Editing a minibinder against a bacterial kinase

The target is a putative bacterial adenylyl-sulfate kinase.

Target sequence: MTQHPESAALTGNGRVLWLTGLSGTGKSTLARILDARLRDDGALPVLLDGDELRAAIGDGTAGYDRDGRRRNAWRIARLAALFGNQGHLVIVATMSLFHEIHAWNRFHQPGYLEILLEADLATLAGRDPKGLYRRHAAGDERHVGGLDLAVELPEKPDLRLVTDSGASPADLAERVLAALGRG

Starting binder: SVEDEIKAKARAFAGILSEESLAAFVDFVKEMIEDGDGENVELLKEFLKYLSEELKKKRRRRR

Predicted starting complex, target first:
Amino acid sequence: MTQHPESAALTGNGRVLWLTGLSGTGKSTLARILDARLRDDGALPVLLDGDELRAAIGDGTAGYDRDGRRRNAWRIARLAALFGNQGHLVIVATMSLFHEIHAWNRFHQPGYLEILLEADLATLAGRDPKGLYRRHAAGDERHVGGLDLAVELPEKPDLRLVTDSGASPADLAERVLAALGRG
Amino acid sequence: SVEDEIKAKARAFAGILSEESLAAFVDFVKEMIEDGDGENVELLKEFLKYLSEELKKKRRRRR
Repeated sequence: MTQHPESAALTGNGRVLWLTGLSGTGKSTLARILDARLRDDGALPVLLDGDELRAAIGDGTAGYDRDGRRRNAWRIARLAALFGNQGHLVIVATMSLFHEIHAWNRFHQPGYLEILLEADLATLAGRDPKGLYRRHAAGDERHVGGLDLAVELPEKPDLRLVTDSGASPADLAERVLAALGRG
Repeated sequence: SVEDEIKAKARAFAGILSEESLAAFVDFVKEMIEDGDGENVELLKEFLKYLSEELKKKRRRRR
């Protein structure tokens, strides 16, 4: 049984906050709000946003197939563990939807807190802020998680956040901060 | 601009990361470049450039 996050926060040990979910669920928005709030409280989180590290300016339409996404997911998990075990508070925002990685995270990430962001696919397709779902429907995009790319959502996340129910990103951030406890 | 944002992000990481952590991050970005699509590579190369500059600065300050 992993150390409870509350105990890790009291000692100042590293922590890894893992935000995951399909494209359009608001992972990056929530991560940035959490980063800002934690900095206001005097913390210095390390933000690992997969979209910012992967995407080119414009649209990032060159995507990985499943093997490439798995390799990238493992790199992010290893880097988060490296930073976390050196005492950093790490916020990961990624669409790394593989059971093997979530299972590995449980054993290797200090103070691990797993958060699944959810919204109905119809809502995501309607919002479609990156044009991803529209391009997929037109045959101009492949390897879209939840459609033609199989995804393995976390089975037992520590927190599930429904992002299409009217709660503001700030309200959702408060729920995450409460789950982190004394920070 | 995008270049300004990339430079600012690299400096922000360097401000929080230890030398060891920053060196590991440099290696991580190099691996992403080796495996990335052509469309993303130029941004990652620019990010790597600024991260590497910050790593050099950290190593010099230890002397």

All structures and outcomes here were computed by a prediction model, and none was measured in an experiment.

The first design carried E20H, in the binder's second helix, where Glu20 lay against the target's Gln86 and hydrogen-bonded to it. Computed binding stayed about level, and the starting sequence remained the running best. His20 still rested on Gln86 but without the hydrogen bond, and the binder's Ser21 also lost its bond to that glutamine. Those bonds apparently contributed little.

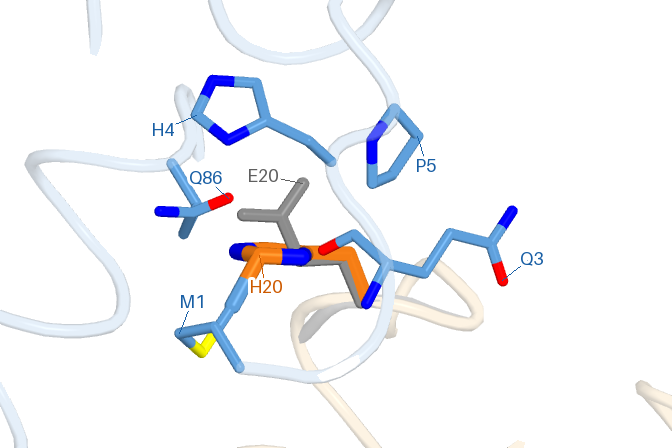
E20H with the old binder overlaid on the new pose, showing the old side chain in gray, the new one in orange and target residues, including Gln86, in blue. Throughout, dashed lines are the polar contacts of just the one model drawn; a bond that most other predictions lack is treated as absent in the text.

Next came I16W/D37T/N40V. In the binder's first helix, Ile16 sat against the target's Leu44 and Val46. In the loop after the second helix, Asp37 grazed the target's Ala62, while Asn40 lay on its Ala55 and Ala56. Computed binding went down sharply, and the model could no longer place the binder reliably. Tryptophan may have been too bulky, or the two beta-branched residues may have strained the loop, but their effects could not be separated.

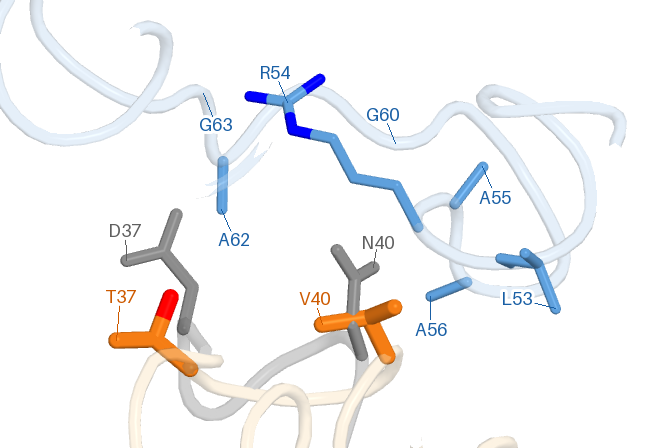
N40V and D37T, overlaid on the earlier pose near the target's Ala55, Ala56 and Ala62.

In V2Y/L17D/E31P, the binder's Val2 and Glu31 had no lasting contact with the target, whereas Leu17, in the loop between the first two helices, nestled against the target's Val46, Phe83 and His88. The combination was expected to reduce affinity greatly and gave no trustworthy complex. Aspartate would put a charge into a largely nonpolar site, and proline would remove a backbone hydrogen bond from the second helix. Either could plausibly account for the loss.

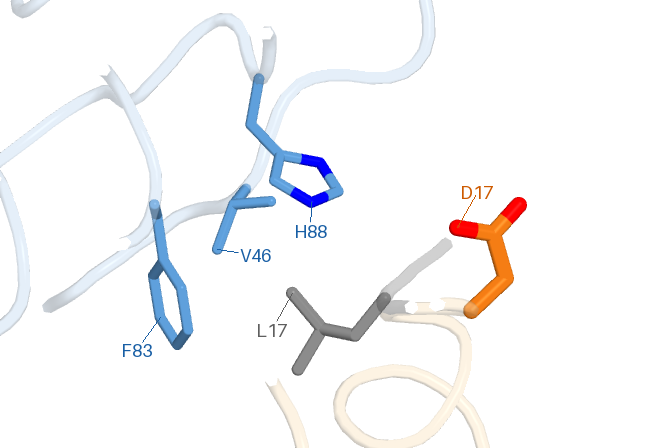
L17D, overlaid on the earlier pose beside the target's Val46, Phe83 and His88.

The single edit L44Q changed a leucine in the binder's third helix that made no consistent contact with the target. Computed binding went up, and this design became the running best. Gln44 lightly touched the target's Ile57 and Gly58, and other contacts appeared nearby: the binder's Asp37 formed a salt bridge with the target's Arg75, its Glu39 met Gly60, and its Leu43 met Gly58. A polar amide probably suits the exposed backbone of this target loop better than leucine does, and may have helped the surrounding region settle.

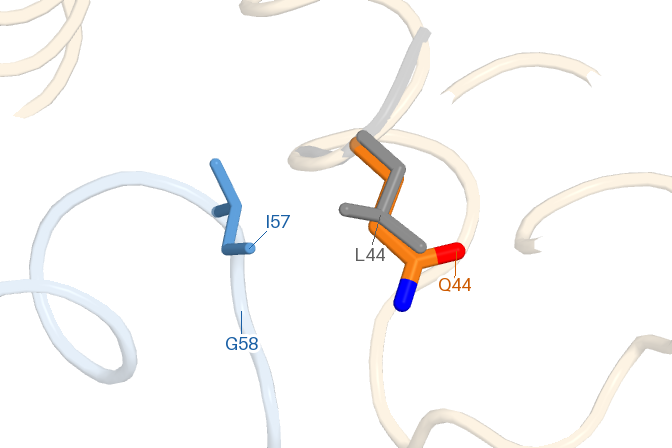
L44Q beside the target's Ile57 and Gly58, with the old binder overlaid on the new pose.

With Gln44 in place, F47Q put another glutamine one turn along the same helix, where the binder's Phe47 leaned on the target's Ile57. This was expected to reduce affinity severely, and the binder's position became uncertain. Ile57 probably needs a hydrophobic partner here, although the ring may also have supported the binder's own core.

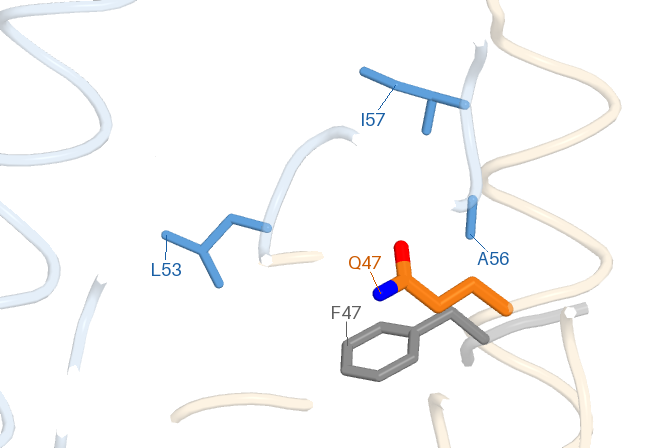
F47Q near the target's Leu53, Ala56 and Ile57.

The following design was I16L/L17K/E39D. In the running best, the binder's Ile16 touched the target's Leu44, and Leu17 touched its Phe83 and His88. The binder's loop residue Glu39 lay along the target's Gly60 and Tyr64, hydrogen-bonding to the tyrosine. Computed binding went far down, with no dependable pose. A charge at position 17 was again a suspect, but the shorter reach of Asp39 or the different branching of Leu16 could also have mattered.

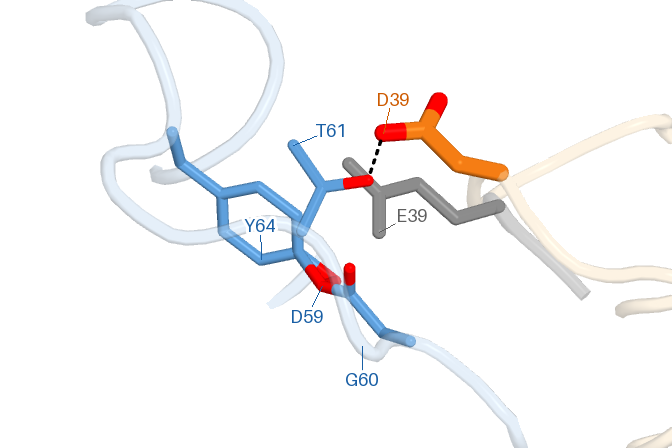
E39D beside the target's Asp59, Gly60, Thr61 and Tyr64.

On its own, I16V trimmed one carbon from the binder side chain that touched the target's Leu44. Computed binding went up by a large margin, and the design took over as the running best. Val16 now packed against the target's Val46, and the binder's Leu17 regained its contact with that residue, while Glu39 came away from the target's Gly60. The smaller side chain likely let the end of the first helix sit more snugly on the target's strand while staying hydrophobic.

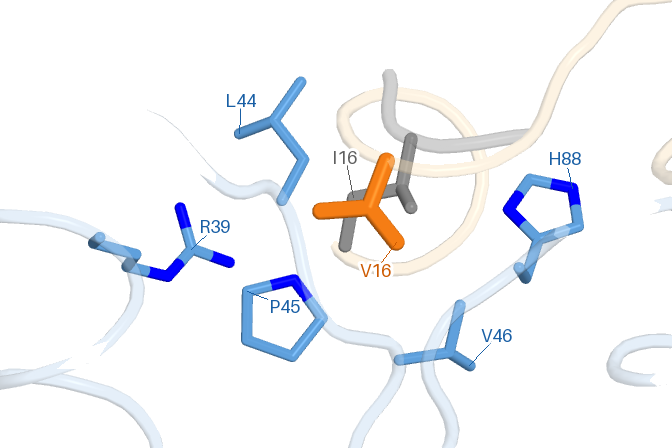
I16V among the target's Arg39, Leu44, Pro45, Val46 and His88.

D37E lengthened an acidic loop residue of the binder, which by then had no stable target contact. Computed binding hardly moved, so Asp37 stayed. Glu37 only brushed the target's Arg71 and Arg75. The charges were complementary, but such glancing contacts, probably open to water, seem to have added little.

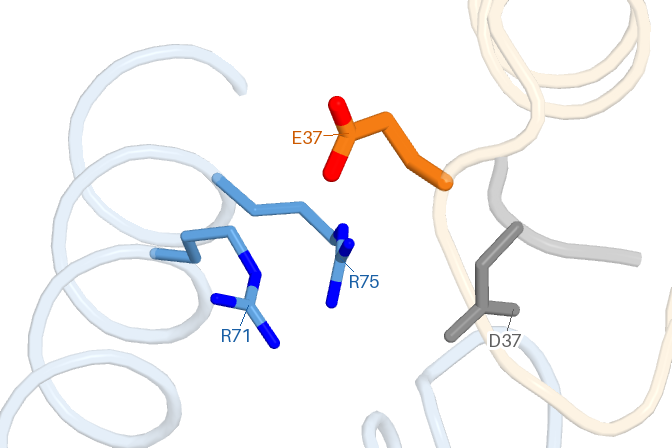
D37E near the target's Arg71 and Arg75, with the old binder overlaid on the new pose.

F28K replaced a ring in the binder's second helix that lay across the target's Arg75, Arg78 and Leu79. The edit was expected to reduce affinity drastically, and no reliable complex emerged. Lysine would bring a positive charge close to the arginines, making repulsion a likely cause.

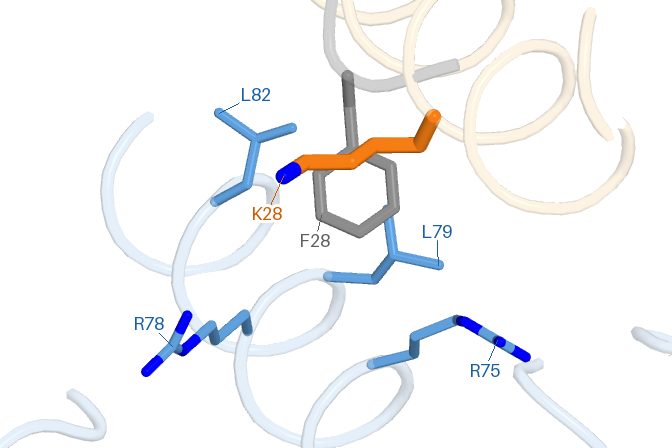
F28K facing the target's Arg75, Arg78, Leu79 and Leu82.

Then came V2I/K9L/E20R. The binder's Val2 had no regular target contact, its Lys9 in the first helix touched the target's Ala56 and formed a salt bridge with Glu52, and its Glu20 just reached the target's Gln86. Together the edits were expected to enhance affinity, and all three passed into the new running best. Ile2 stayed off the interface, Leu9 only skimmed Glu52 and Ala56, and Arg20 packed against Gln86. The binder's Glu39 also gained a hydrogen bond to the target's Thr61. No single edit could be credited, but the salt bridge was evidently dispensable in this combination.

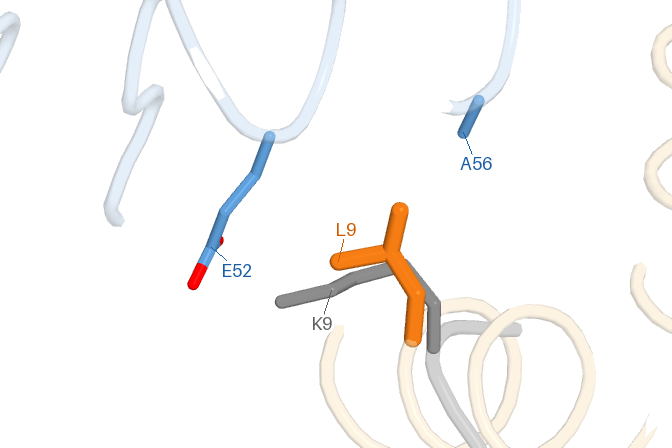
K9L beside the target's Glu52 and Ala56.

S21G removed a small side chain near the start of the binder's second helix, one that touched and hydrogen-bonded to the target's His88. Computed binding went down, and Ser21 was retained. Gly21 made a backbone hydrogen bond to the target's Gln86 instead. Farther away, the binder's Phe47 gained contact with the target's Ala56, but Glu39 lost a bond to Thr61 and Gln44 lost its hold on Ile57. Giving up the His88 bond and making the helix more flexible may both have contributed.

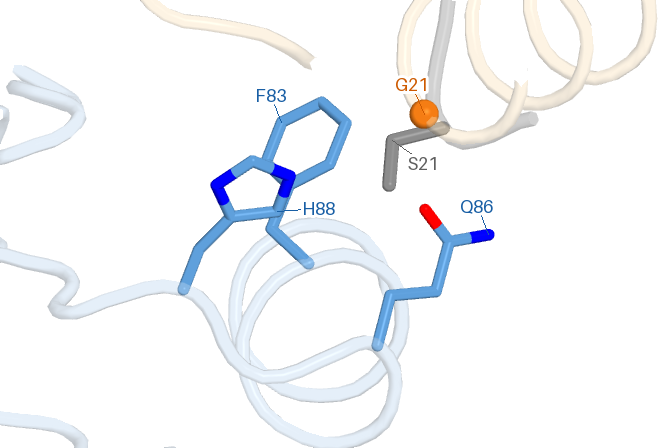
S21G near the target's Phe83, Gln86 and His88.

L17A/E39A/Q44M altered both ends of the interface. The binder's Leu17 sat against the target's Val46, Phe83 and His88, and its Glu39 hydrogen-bonded to Thr61. The binder's Gln44 rested on the target's Ile57 and bonded to the backbone of Ile57 and Gly58. The predicted result was a steep drop in binding, without a credible pose. Alanine would leave the leucine's site underfilled, and neither Ala39 nor Met44 could reproduce the side-chain hydrogen bonds, so the blame could not be assigned to one edit.

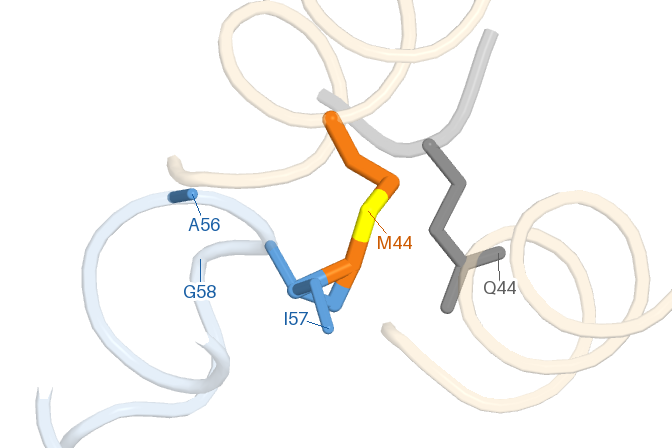
Q44M beside the target's Ala56, Ile57 and Gly58.

F28S swapped the binder's ring, then lying on the target's Arg75 and Leu79, for a small polar group. Computed binding was essentially unchanged, and the running best kept Phe28. Ser28 made only faint contact with the target's Leu79 and Leu82. However, the binder's Met32 gained contact with Leu79 and a backbone hydrogen bond to Arg75, and its Ile6 reached the target's Ala55. These gains may have offset both the missing ring and the bonds that Glu39 and Gln44 lost to the target's Thr61 and Ile57. The result suggested that lysine's trouble had been more than the absence of an aromatic group.

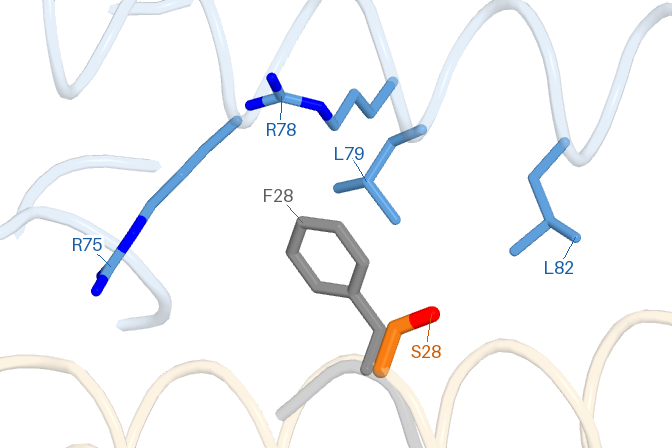
F28S facing the target's Arg75, Arg78, Leu79 and Leu82.

F28I put a branched hydrophobic residue in place of the same ring over the target's Arg75 and Leu79. Computed binding went down a long way, and the edit was dropped. Ile28 packed on the target's Leu79 and Leu82 but not on Arg75. The binder's Ser21 gained hydrogen bonds to the target's Gln86 and its Asp37 paired with Arg75, yet its Gln44 lost its contacts with Ile57 and Gly58. Isoleucine may have shifted the helix in a way that neither a flat ring nor a small serine did, though the contacts do not fully explain so large a loss.

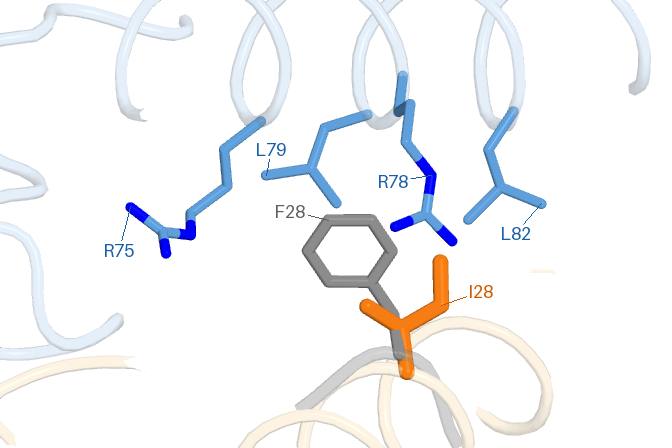
F28I facing the target's Arg75, Arg78, Leu79 and Leu82.

In the binder's third helix, L43N changed a leucine that only grazed the target's Ala55 and Ala56. It was expected to leave affinity much the same and was not carried forward. Asn43 touched the same alanines just as lightly, so this position probably lies too near the rim for its polarity to matter much.

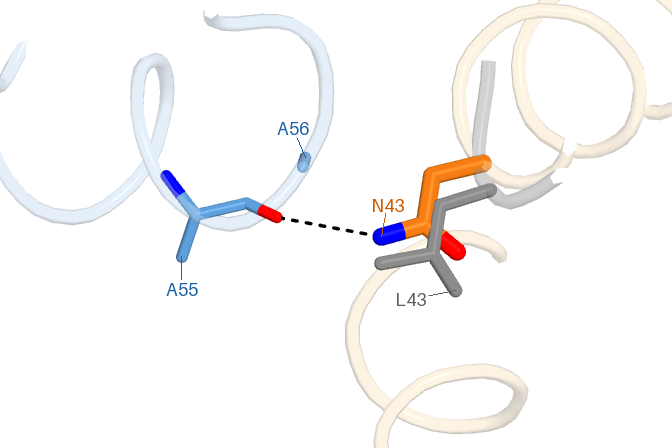
L43N beside the target's Ala55 and Ala56.

A24V enlarged a residue in the binder's second helix that sat against the target's Leu82. This was expected to reduce affinity, so Ala24 remained. Val24 still touched Leu82, while the binder's Phe47 picked up the target's Ala56 and its Glu39 lost a hydrogen bond to Thr61. The extra bulk found no new partner and may have nudged the helix out of place. Valine is also less favorable in a helix than alanine.

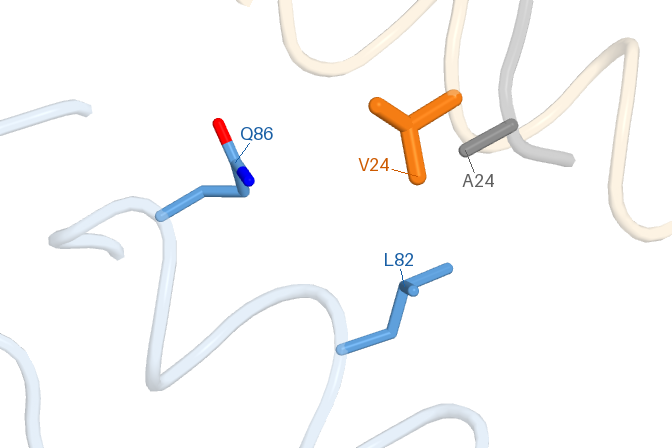
A24V near the target's Leu82 and Gln86.

The best design overall carried V2I/K9L/I16V/E20R/L44Q. It had a confidently modelled interface and was predicted to bind far better than the starting sequence.

Final binder: SIEDEIKALARAFAGVLSERSLAAFVDFVKEMIEDGDGENVELQKEFLKYLSEELKKKRRRRR

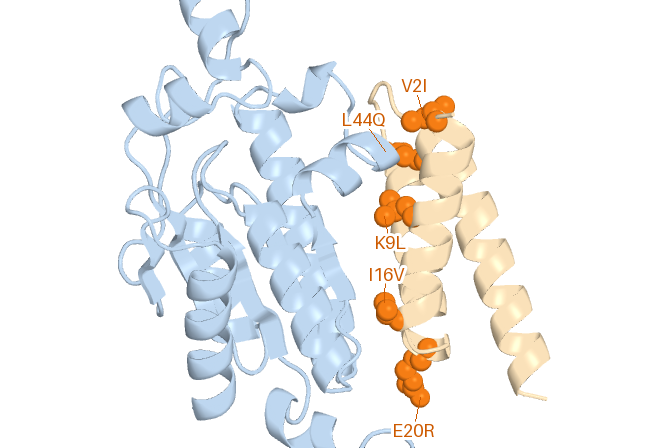
The final complex, with the target in pale blue, the binder in pale orange and the side chains that differ from the start as orange spheres.

For this target, the predictions favor a hydrophobic center with polar contacts at its edges. The binder's Phe13, Val16 and Leu17 cover the target's Val46 and its surroundings, Phe25 lies on the target's Leu79 and Phe83, and Met32 and Phe47 meet its Ile57. Position 16 did best with a compact valine, and position 47 favored phenylalanine over glutamine. Leucine is the safest choice at 17, although it was only replaced alongside other edits, while Phe13, Phe25 and Met32 were never varied.

At the edges, the predictions favor Ser21 for its bond to the target's His88, and Gln44 for the backbone of the target's Ile57 and Gly58. The binder's Glu39 and Asn40 add hydrogen bonds to the same target loop, though neither was tested alone. Binder positions 20, 37 and 43 tolerated the substitutions tried singly. Position 24 favors a small alanine, and position 28 accepts phenylalanine or serine. The choices to avoid are lysine or isoleucine at 28, glycine at 21, valine at 24, glutamine at 47 and, more tentatively, a charge at 17.